Substitutions in a nanobody against a T9SS type A sorting domain-containing protein

The starting design was a 117-residue nanobody directed at a T9SS type A sorting domain-containing protein from an Aequorivita species, possibly just one domain of it. All structures and binding outcomes here came from computational prediction, with nothing measured experimentally.

Target: DCSLGTNDINEKLFSIYPNPVNEVLVLNGTKNIGKLKTQIYSTEGKILNTQHIDFNNQTSIDVSNLSSGIYFLKIGDESGRVEVKKFVKQ

Starting nanobody: QVQLVESGGGLVQSGDSLRLSCTASGRIGSLILMGWYRQAPGKRRELVADINNSGQTDYADSVKGRFTISRDNTKDTVYLQMNSLKPEDTAVYYCNALDIMEEKQYWGKGTQVTVSS

In silico complex, binder last:
Amino acid sequence: DCSLGTNDINEKLFSIYPNPVNEVLVLNGTKNIGKLKTQIYSTEGKILNTQHIDFNNQTSIDVSNLSSGIYFLKIGDESGRVEVKKFVKQ
Amino acid sequence: QVQLVESGGGLVQSGDSLRLSCTASGRIGSLILMGWYRQAPGKRRELVADINNSGQTDYADSVKGRFTISRDNTKDTVYLQMNSLKPEDTAVYYCNALDIMEEKQYWGKGTQVTVSS
């Protein structure tokens, strides 16, 4: 419909916690979203991690390998729908 | 406002090549990710390829080995070299840019690519 025709990026389907995070970041969303690609970006724009997830309503992302700092989790599907979540790694 | 301007579309025959370009203009923040999506009639829009500002790329399986994305960060321009085109590649191709830090996504108006058999 008209609300979705030209810009889908502002739809908020996901949340993450905890933030700040030590080791495991939980991605929470609505049921049966399906296939997603998640990517963790540094503040310089470099991709540090890519995962393909068959998402139901929750998944865990291991961030224990990241150094302390600010990161961005990009969550997207093949159609270009995307959400970005900023998180702080302790 | 950022505006994306595509060029390079057209009508070609199966097996031909085309090169698309997309230039960002206007107030240009840090456009971390740029790329191309396409939408054929009656189908959902799908990612073709994207490239971040470090040169890391991602491609749809259907175009791997045939399409190459590249980016000139000094001009905020992304290119899609499309080789060995097939009728299944017929679609409107949309440029896309994402400012990851600001969560702002921009779309071009699209350019038609038609591949006849």
């Amino acid at each position: 419909d008209c609300s979705l025709g030209t810009n889908d990026i502002n739809e908020k389907l996901f949340s993450i916690y905890p933030n700040p995070v030590n080791e495991v970041l939980v991605l929470n969303g609505t049921k049966n979203i399906g296939k997603l690609k998640t990517q963790i970006y540094s503040t310089e724009g470099k991709i540090l991690n890519t995962q393909h997830i068959d998402f139901n309503n929750q998944t865990s992302i291991d961030v224990s390998n990241l150094s302390s700092g600010i990161y961005f989790l990009k969550i997207g599907d093949e159609s270009g729908r995307v959400e970005v979540k900023k998180f702080v790694k302790q | 406002q950022v505006q994306l301007v595509e060029s390079g579309g057209g009508l070609v025959q199966s097996g031909d090549s085309l090169r698309l370009s997309c230039t960002a203009s206007g107030r240009i923040g840090s456009l971390i990710l740029m790329g191309w999506y396409r939408q054929a009639p009656g189908k959902r829009r799908e990612l073709v390829a994207d490239i971040n500002n470090s040169g890391q790329t991602d491609y749809a399986d259907s175009v791997k080995g045939r399409f190459t994305i590249s980016r000139d960060n000094t001009k905020d321009t992304v290119y899609l070299q499309m080789n060995s085109l097939k009728p299944e590649d017929t679609a409107v191709y949309y440029c896309n840019a994402l400012d990851i830090m600001e969560e702002k996504q921009y779309w071009g108006k699209g350019t038609q690519v038609t591949v006849s058999s």

Numbering runs sequentially along each chain, without an antibody scheme. The nanobody's CDR3 laid Leu98, Ile100 and Met101 over a surface formed by target Tyr41, Phe72, Lys74, Val82 and Val84. CDR1 rested beside it, and CDR2 hydrogen bonded to the backbone of target Gly45 and Ile47. Framework residues met the target's Glu78 to Gly80 stretch, while binder Arg45, Asp58 and Glu103 formed salt bridges with target Asp8, Lys37 and Lys12, respectively. Each variant was made from, and compared with, the best design so far.

The first variant, L33F with N53D and I100L, ranked lower. In CDR1, Phe33 traded leucine's contact with target Lys74 for Tyr41 and Gly45. Asp53 lost a faint contact, while Leu100 kept isoleucine's partners. The binder shifted, and Gln105 lost its hydrogen bond to target Gly80. The larger ring may have displaced it, but no substitution was isolated.

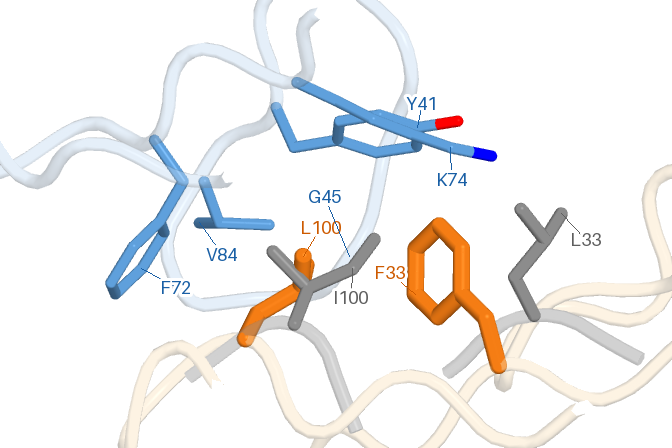
I100L and L33F near target Tyr41, Phe72 and Lys74, with old side chains gray, new ones orange and target residues blue. The close-ups each come from a single predicted structure, whose polar contacts are dashed; the text counts only contacts that most of the models share.

With N53G, D58L and L98F, predicted affinity decreased sharply. No reliable binding orientation emerged, so only the old contacts offer clues. Leucine could not reproduce Asp58's salt bridge to target Lys37, and phenylalanine may have been too bulky where Leu98 lay against target Lys74 and Val82.

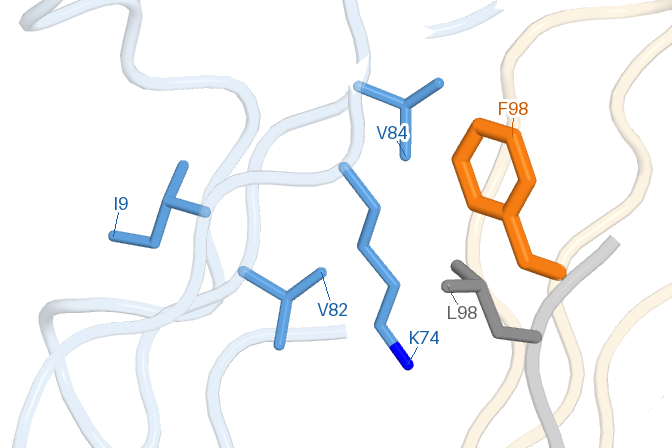
L98F with target Lys74, Val82 and Val84.

L33F, D50N and E103L together were expected to hurt badly. Again the complex was too uncertain to interpret. The variant removed a negative charge near target Lys74 and another that had paired with target Lys12, plausibly a poor move on this lysine-rich face.

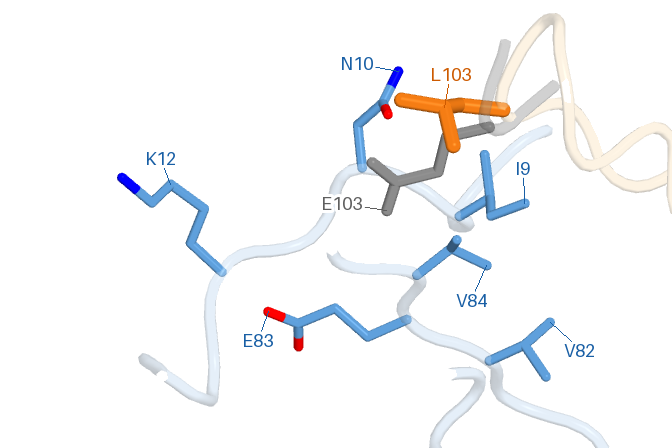
E103L with target Lys12, Glu83 and Val84.

M101I alone ranked higher and became the best design so far. This CDR3 position leaned against target Phe72 both before and after, so the contacts do not explain the gain. A branched, less flexible side chain might cost less to hold in place.

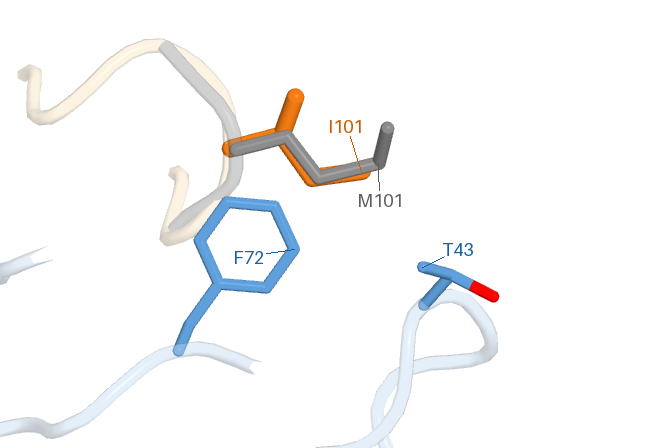
M101I beside target Thr43 and Phe72.

Predicted affinity decreased with N52F, L98W and K104N. Phe52 exchanged a hydrogen bond to target Gly45 for contact with Tyr41, Gly45 and Lys74. Trp98 left target Lys74 and Val82 for Glu83 and Val84, and position 104 lost a marginal contact. The binder moved, pulling its Leu33 and Tyr37 off their partners, which suggests that the added bulk did not fit the existing arrangement.

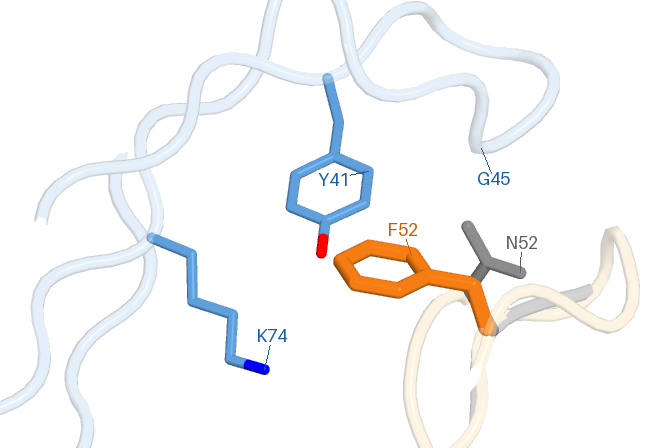
N52F near target Tyr41, Gly45 and Lys74, with the old binder laid onto the new pose.

The single substitution L33Y ranked far lower. Tyrosine kept leucine's contact with target Lys74 and even added a hydrogen bond to it. In CDR3, however, Ile100 lost target Val84, and Glu103 lost its bonds to target Lys12 and Val84. The large ring seems to have gained locally at the neighboring loop's expense.

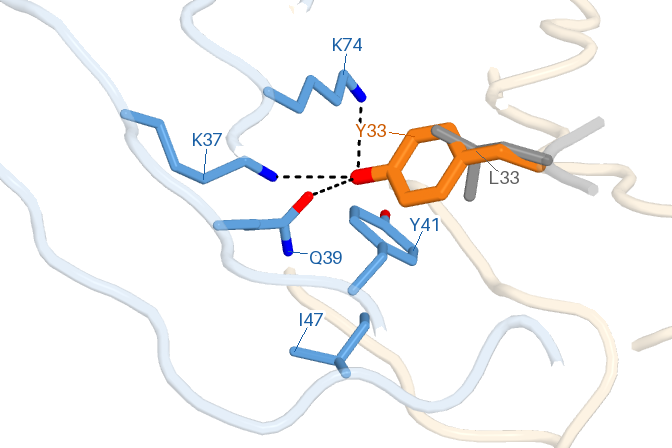
L33Y among target Gln39, Tyr41 and Lys74.

Q105N was expected to hurt considerably. Glutamine in this CDR3 position had hydrogen bonded to the backbone of target Gly80, whereas asparagine only grazed Val82. The binder shifted and lost framework hydrogen bonds to target Glu78 and Ser79. The amide was still there, so the likely problem was its reach, shorter by one methylene.

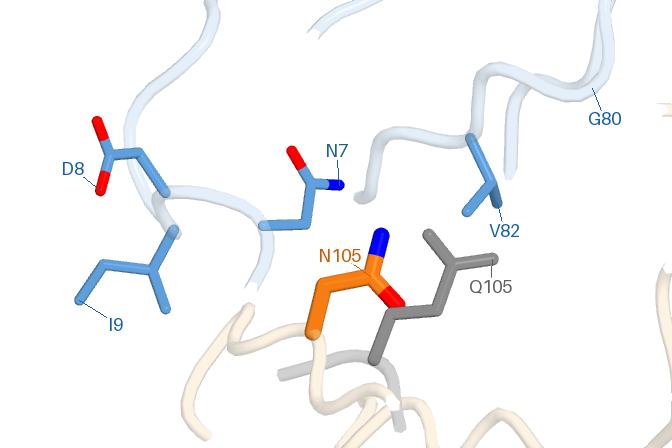
Q105N with target Ile9, Gly80 and Val82.

Combining I32N, S54A and I101E increased predicted affinity, and all three were carried forward. Position 32 had drifted out of steady contact and stayed that way as asparagine. Ala54 brushed target Gly45 and Lys46, and Glu101 still lay against target Phe72, presumably through its methylenes. Binder Leu31 gained target Gly45, while Ile100 lost Val84. These modest changes do not reveal which substitution helped.

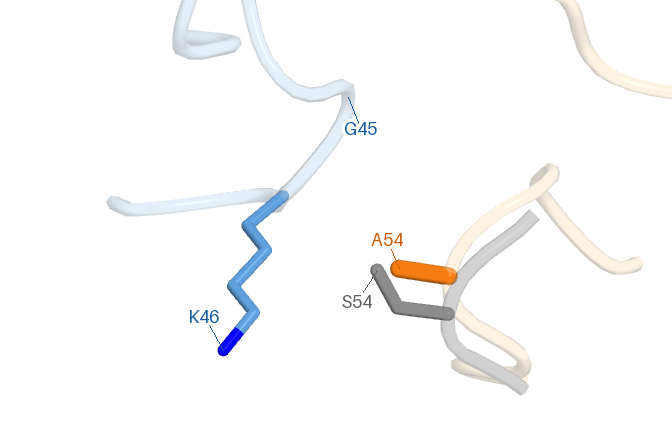
S54A beside target Gly45 and Lys46.

The variant carrying N52D, I100V and Y106F ranked much lower. Asp52 bonded to the backbone of target Ile47 instead of Gly45, and binder Gln56 no longer rested against Ile47. Val100 retained target Tyr41 and Phe72, and position 106 remained out of contact. CDR2 may have been disturbed, but the contacts hardly account for so large a drop.

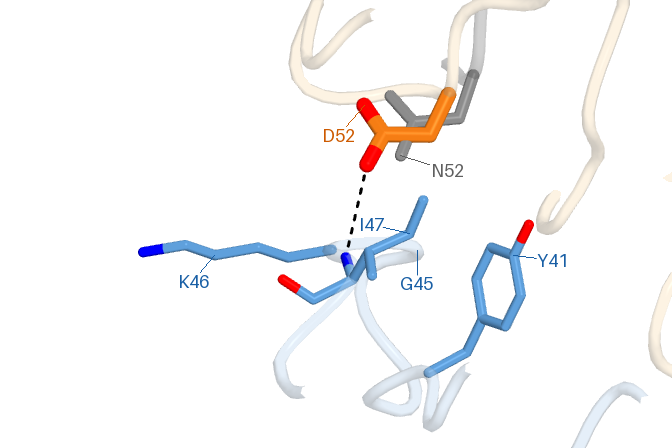
N52D near target Gly45, Lys46 and Ile47.

Predicted affinity fell steeply with L31H, A54S and Y106F, and the binder could not be placed with confidence. CDR1's Leu31 had nestled against target Thr43, Glu44, Gly45 and Phe72, where a polar imidazole might fit poorly. That is a reasonable suspect, since position 54 merely reverted and 106 had no steady contact.

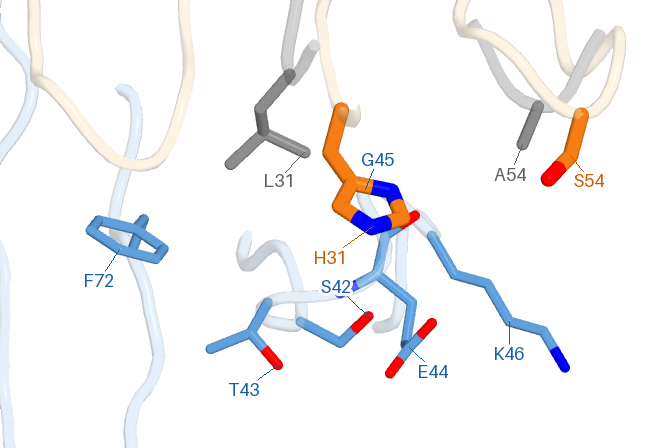
L31H and A54S with target Thr43, Gly45, Lys46 and Phe72.

L33R, N52R and E103D also ranked far lower, leaving no trustworthy model of the complex. Arg33 would put positive charge where leucine had met target Lys74, and Arg52 would add more nearby. Asp103 kept its charge but may have been too short to preserve glutamate's links to target Lys12 and Val84.

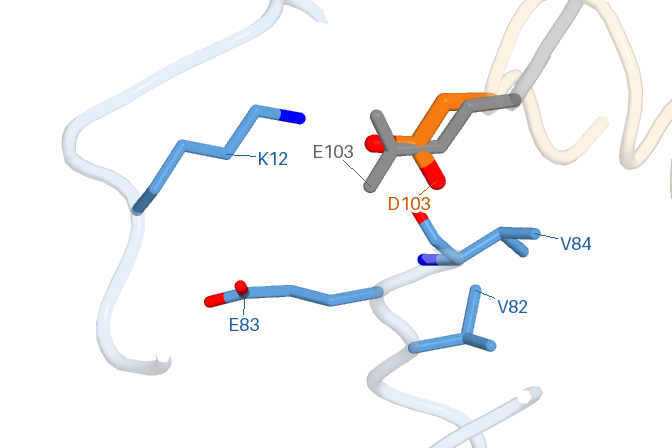
E103D near target Lys12, Glu83 and Val84, with the variant laid onto the earlier design's pose.

L33I, N52S and I100L were expected to help, and this variant became the best design so far. Ile33 moved from target Lys74 to Tyr41. Ser52 also met Tyr41 while keeping the Gly45 hydrogen bond, and Leu100 reached target Val84 as well as Tyr41 and Phe72. The binder settled differently, with its Tyr37 on target Val82 and its Arg45 pairing backbone to backbone with target Gly80. Compact side chains apparently fitted well around Tyr41, though the credit belongs to the set, especially as I100L had earlier appeared in a lower-ranked variant.

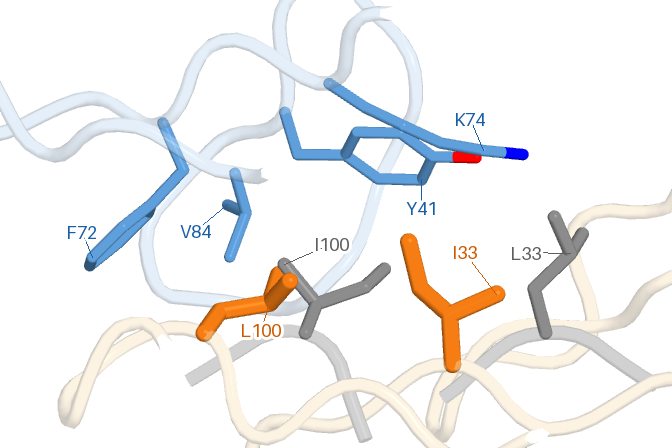
I100L and L33I against target Tyr41, Phe72, Lys74 and Val84.

T57S left predicted affinity about the same and was not kept. Thr57 in CDR2 had only skimmed target Ile47, and serine made no lasting contact, so the missing methyl group probably contributed little.

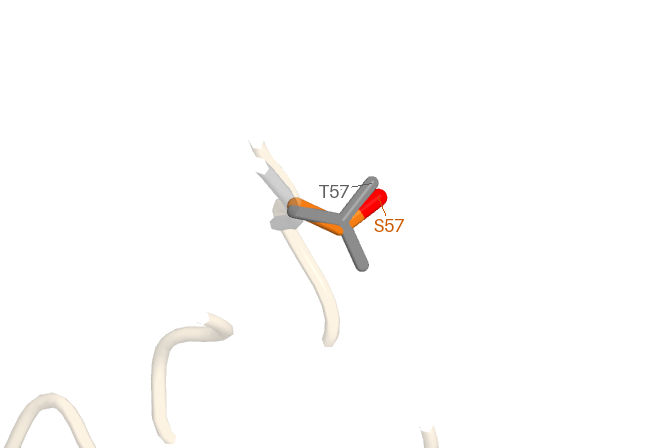
T57S, with no target residue close enough to be drawn.

With D50A, S52R and L100F, the design ranked far lower. Ala50 gave up the salt bridge that Asp50 now made to target Lys74. Arg52 kept the bond to target Gly45 but left Tyr41 for Ile47. Phe100 kept leucine's partners, yet the binder shifted and its Leu31 came off target Thr43 and Phe72. Lost charge pairing and crowding could both have contributed.

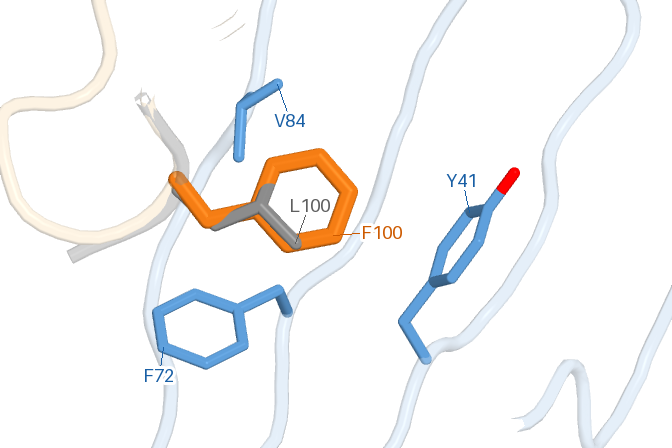
L100F with target Tyr41, Phe72 and Val84.

N53L, N96D and E101N brought a large decrease in predicted affinity. Leu53 could not maintain asparagine's hydrogen bond to the backbone of target Glu44. Asn101 lost the salt bridge that glutamate had by now formed with target Lys86, and only grazed Phe72. Asp96 dropped a faint contact with target Val82. The framework also slid, perhaps because those polar anchors were gone.

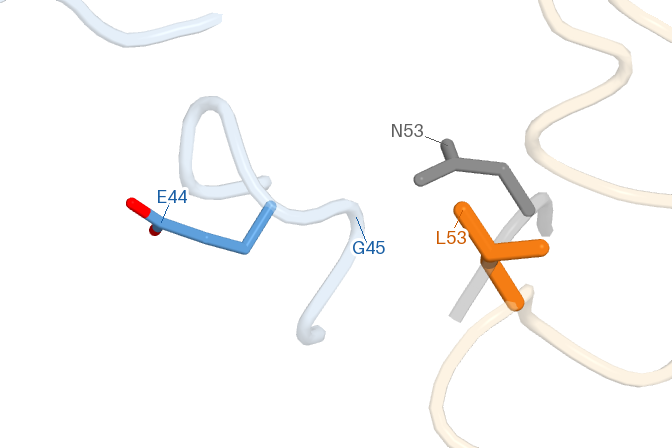
N53L beside target Glu44 and Gly45.

The combination of I33D, D50Q and L100P was expected to hurt greatly. Asp33 hydrogen bonded to target Tyr41 and took over the Lys74 salt bridge, leaving Gln50 with a hydrogen bond to that lysine. Pro100 kept target Phe72 but lost Tyr41 and Val84, and CDR2 lost its bonds to target Glu44 and Gly45. The new polar contacts apparently could not make up for these losses.

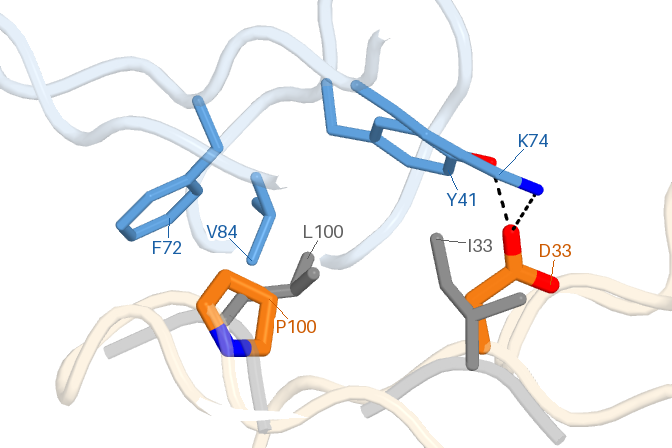
L100P and I33D among target Tyr41, Phe72, Lys74 and Val84.

I33T, D50W and D58G ranked much lower. Thr33 stayed on target Tyr41, but Trp50 swapped the Lys74 salt bridge for contact with target Ile47, and Gly58 abandoned target Lys37. The framework slipped back toward its earlier contacts. Losing both acidic partners for the lysines is the likeliest explanation.

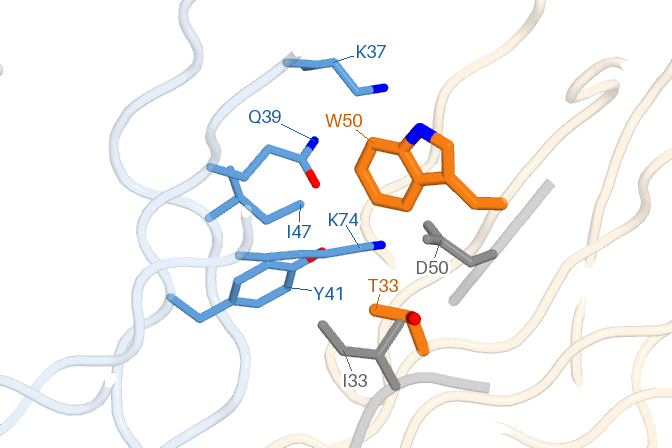
D50W and I33T near target Lys37, Tyr41, Ile47 and Lys74.

The best design overall was the L33I, N52S and I100L variant, which differed from the start by I32N, L33I, N52S, S54A, I100L and M101E. It ranked far higher than the starting design, and its interface was predicted with confidence.

Final nanobody: QVQLVESGGGLVQSGDSLRLSCTASGRIGSLNIMGWYRQAPGKRRELVADISNAGQTDYADSVKGRFTISRDNTKDTVYLQMNSLKPEDTAVYYCNALDLEEEKQYWGKGTQVTVSS

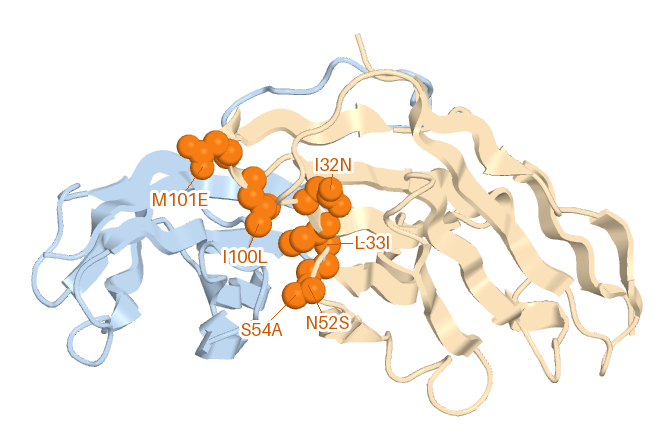
The final complex, with the target pale blue, the binder pale orange and side chains that differ from the start as orange spheres.

For this target, the predictions favored medium-sized aliphatic side chains over Tyr41, Phe72, Val82 and Val84, supplied by binder Leu31, Ile33, Leu98 and Leu100. Around that core they favored acids facing lysines, with binder Asp50, Asp58 and Glu101 meeting target Lys74, Lys37 and Lys86, and Glu103 lying along target Lys85 and Lys86. Target backbone was served by polar Ser52, Asn53 and Gln56 in CDR2, by Gln105 in CDR3, and by framework Arg45, with binder Tyr37 resting on target Gly80 and Val82.

The predictions disfavored aromatic bulk at binder positions 33, 52, 98 and 100, arginine near target Lys74, removal of the interface acids, and shortening of Gln105. The evidence was most direct for avoiding Tyr33 and Asn105, each tested alone, while the other warnings rest on combined substitutions.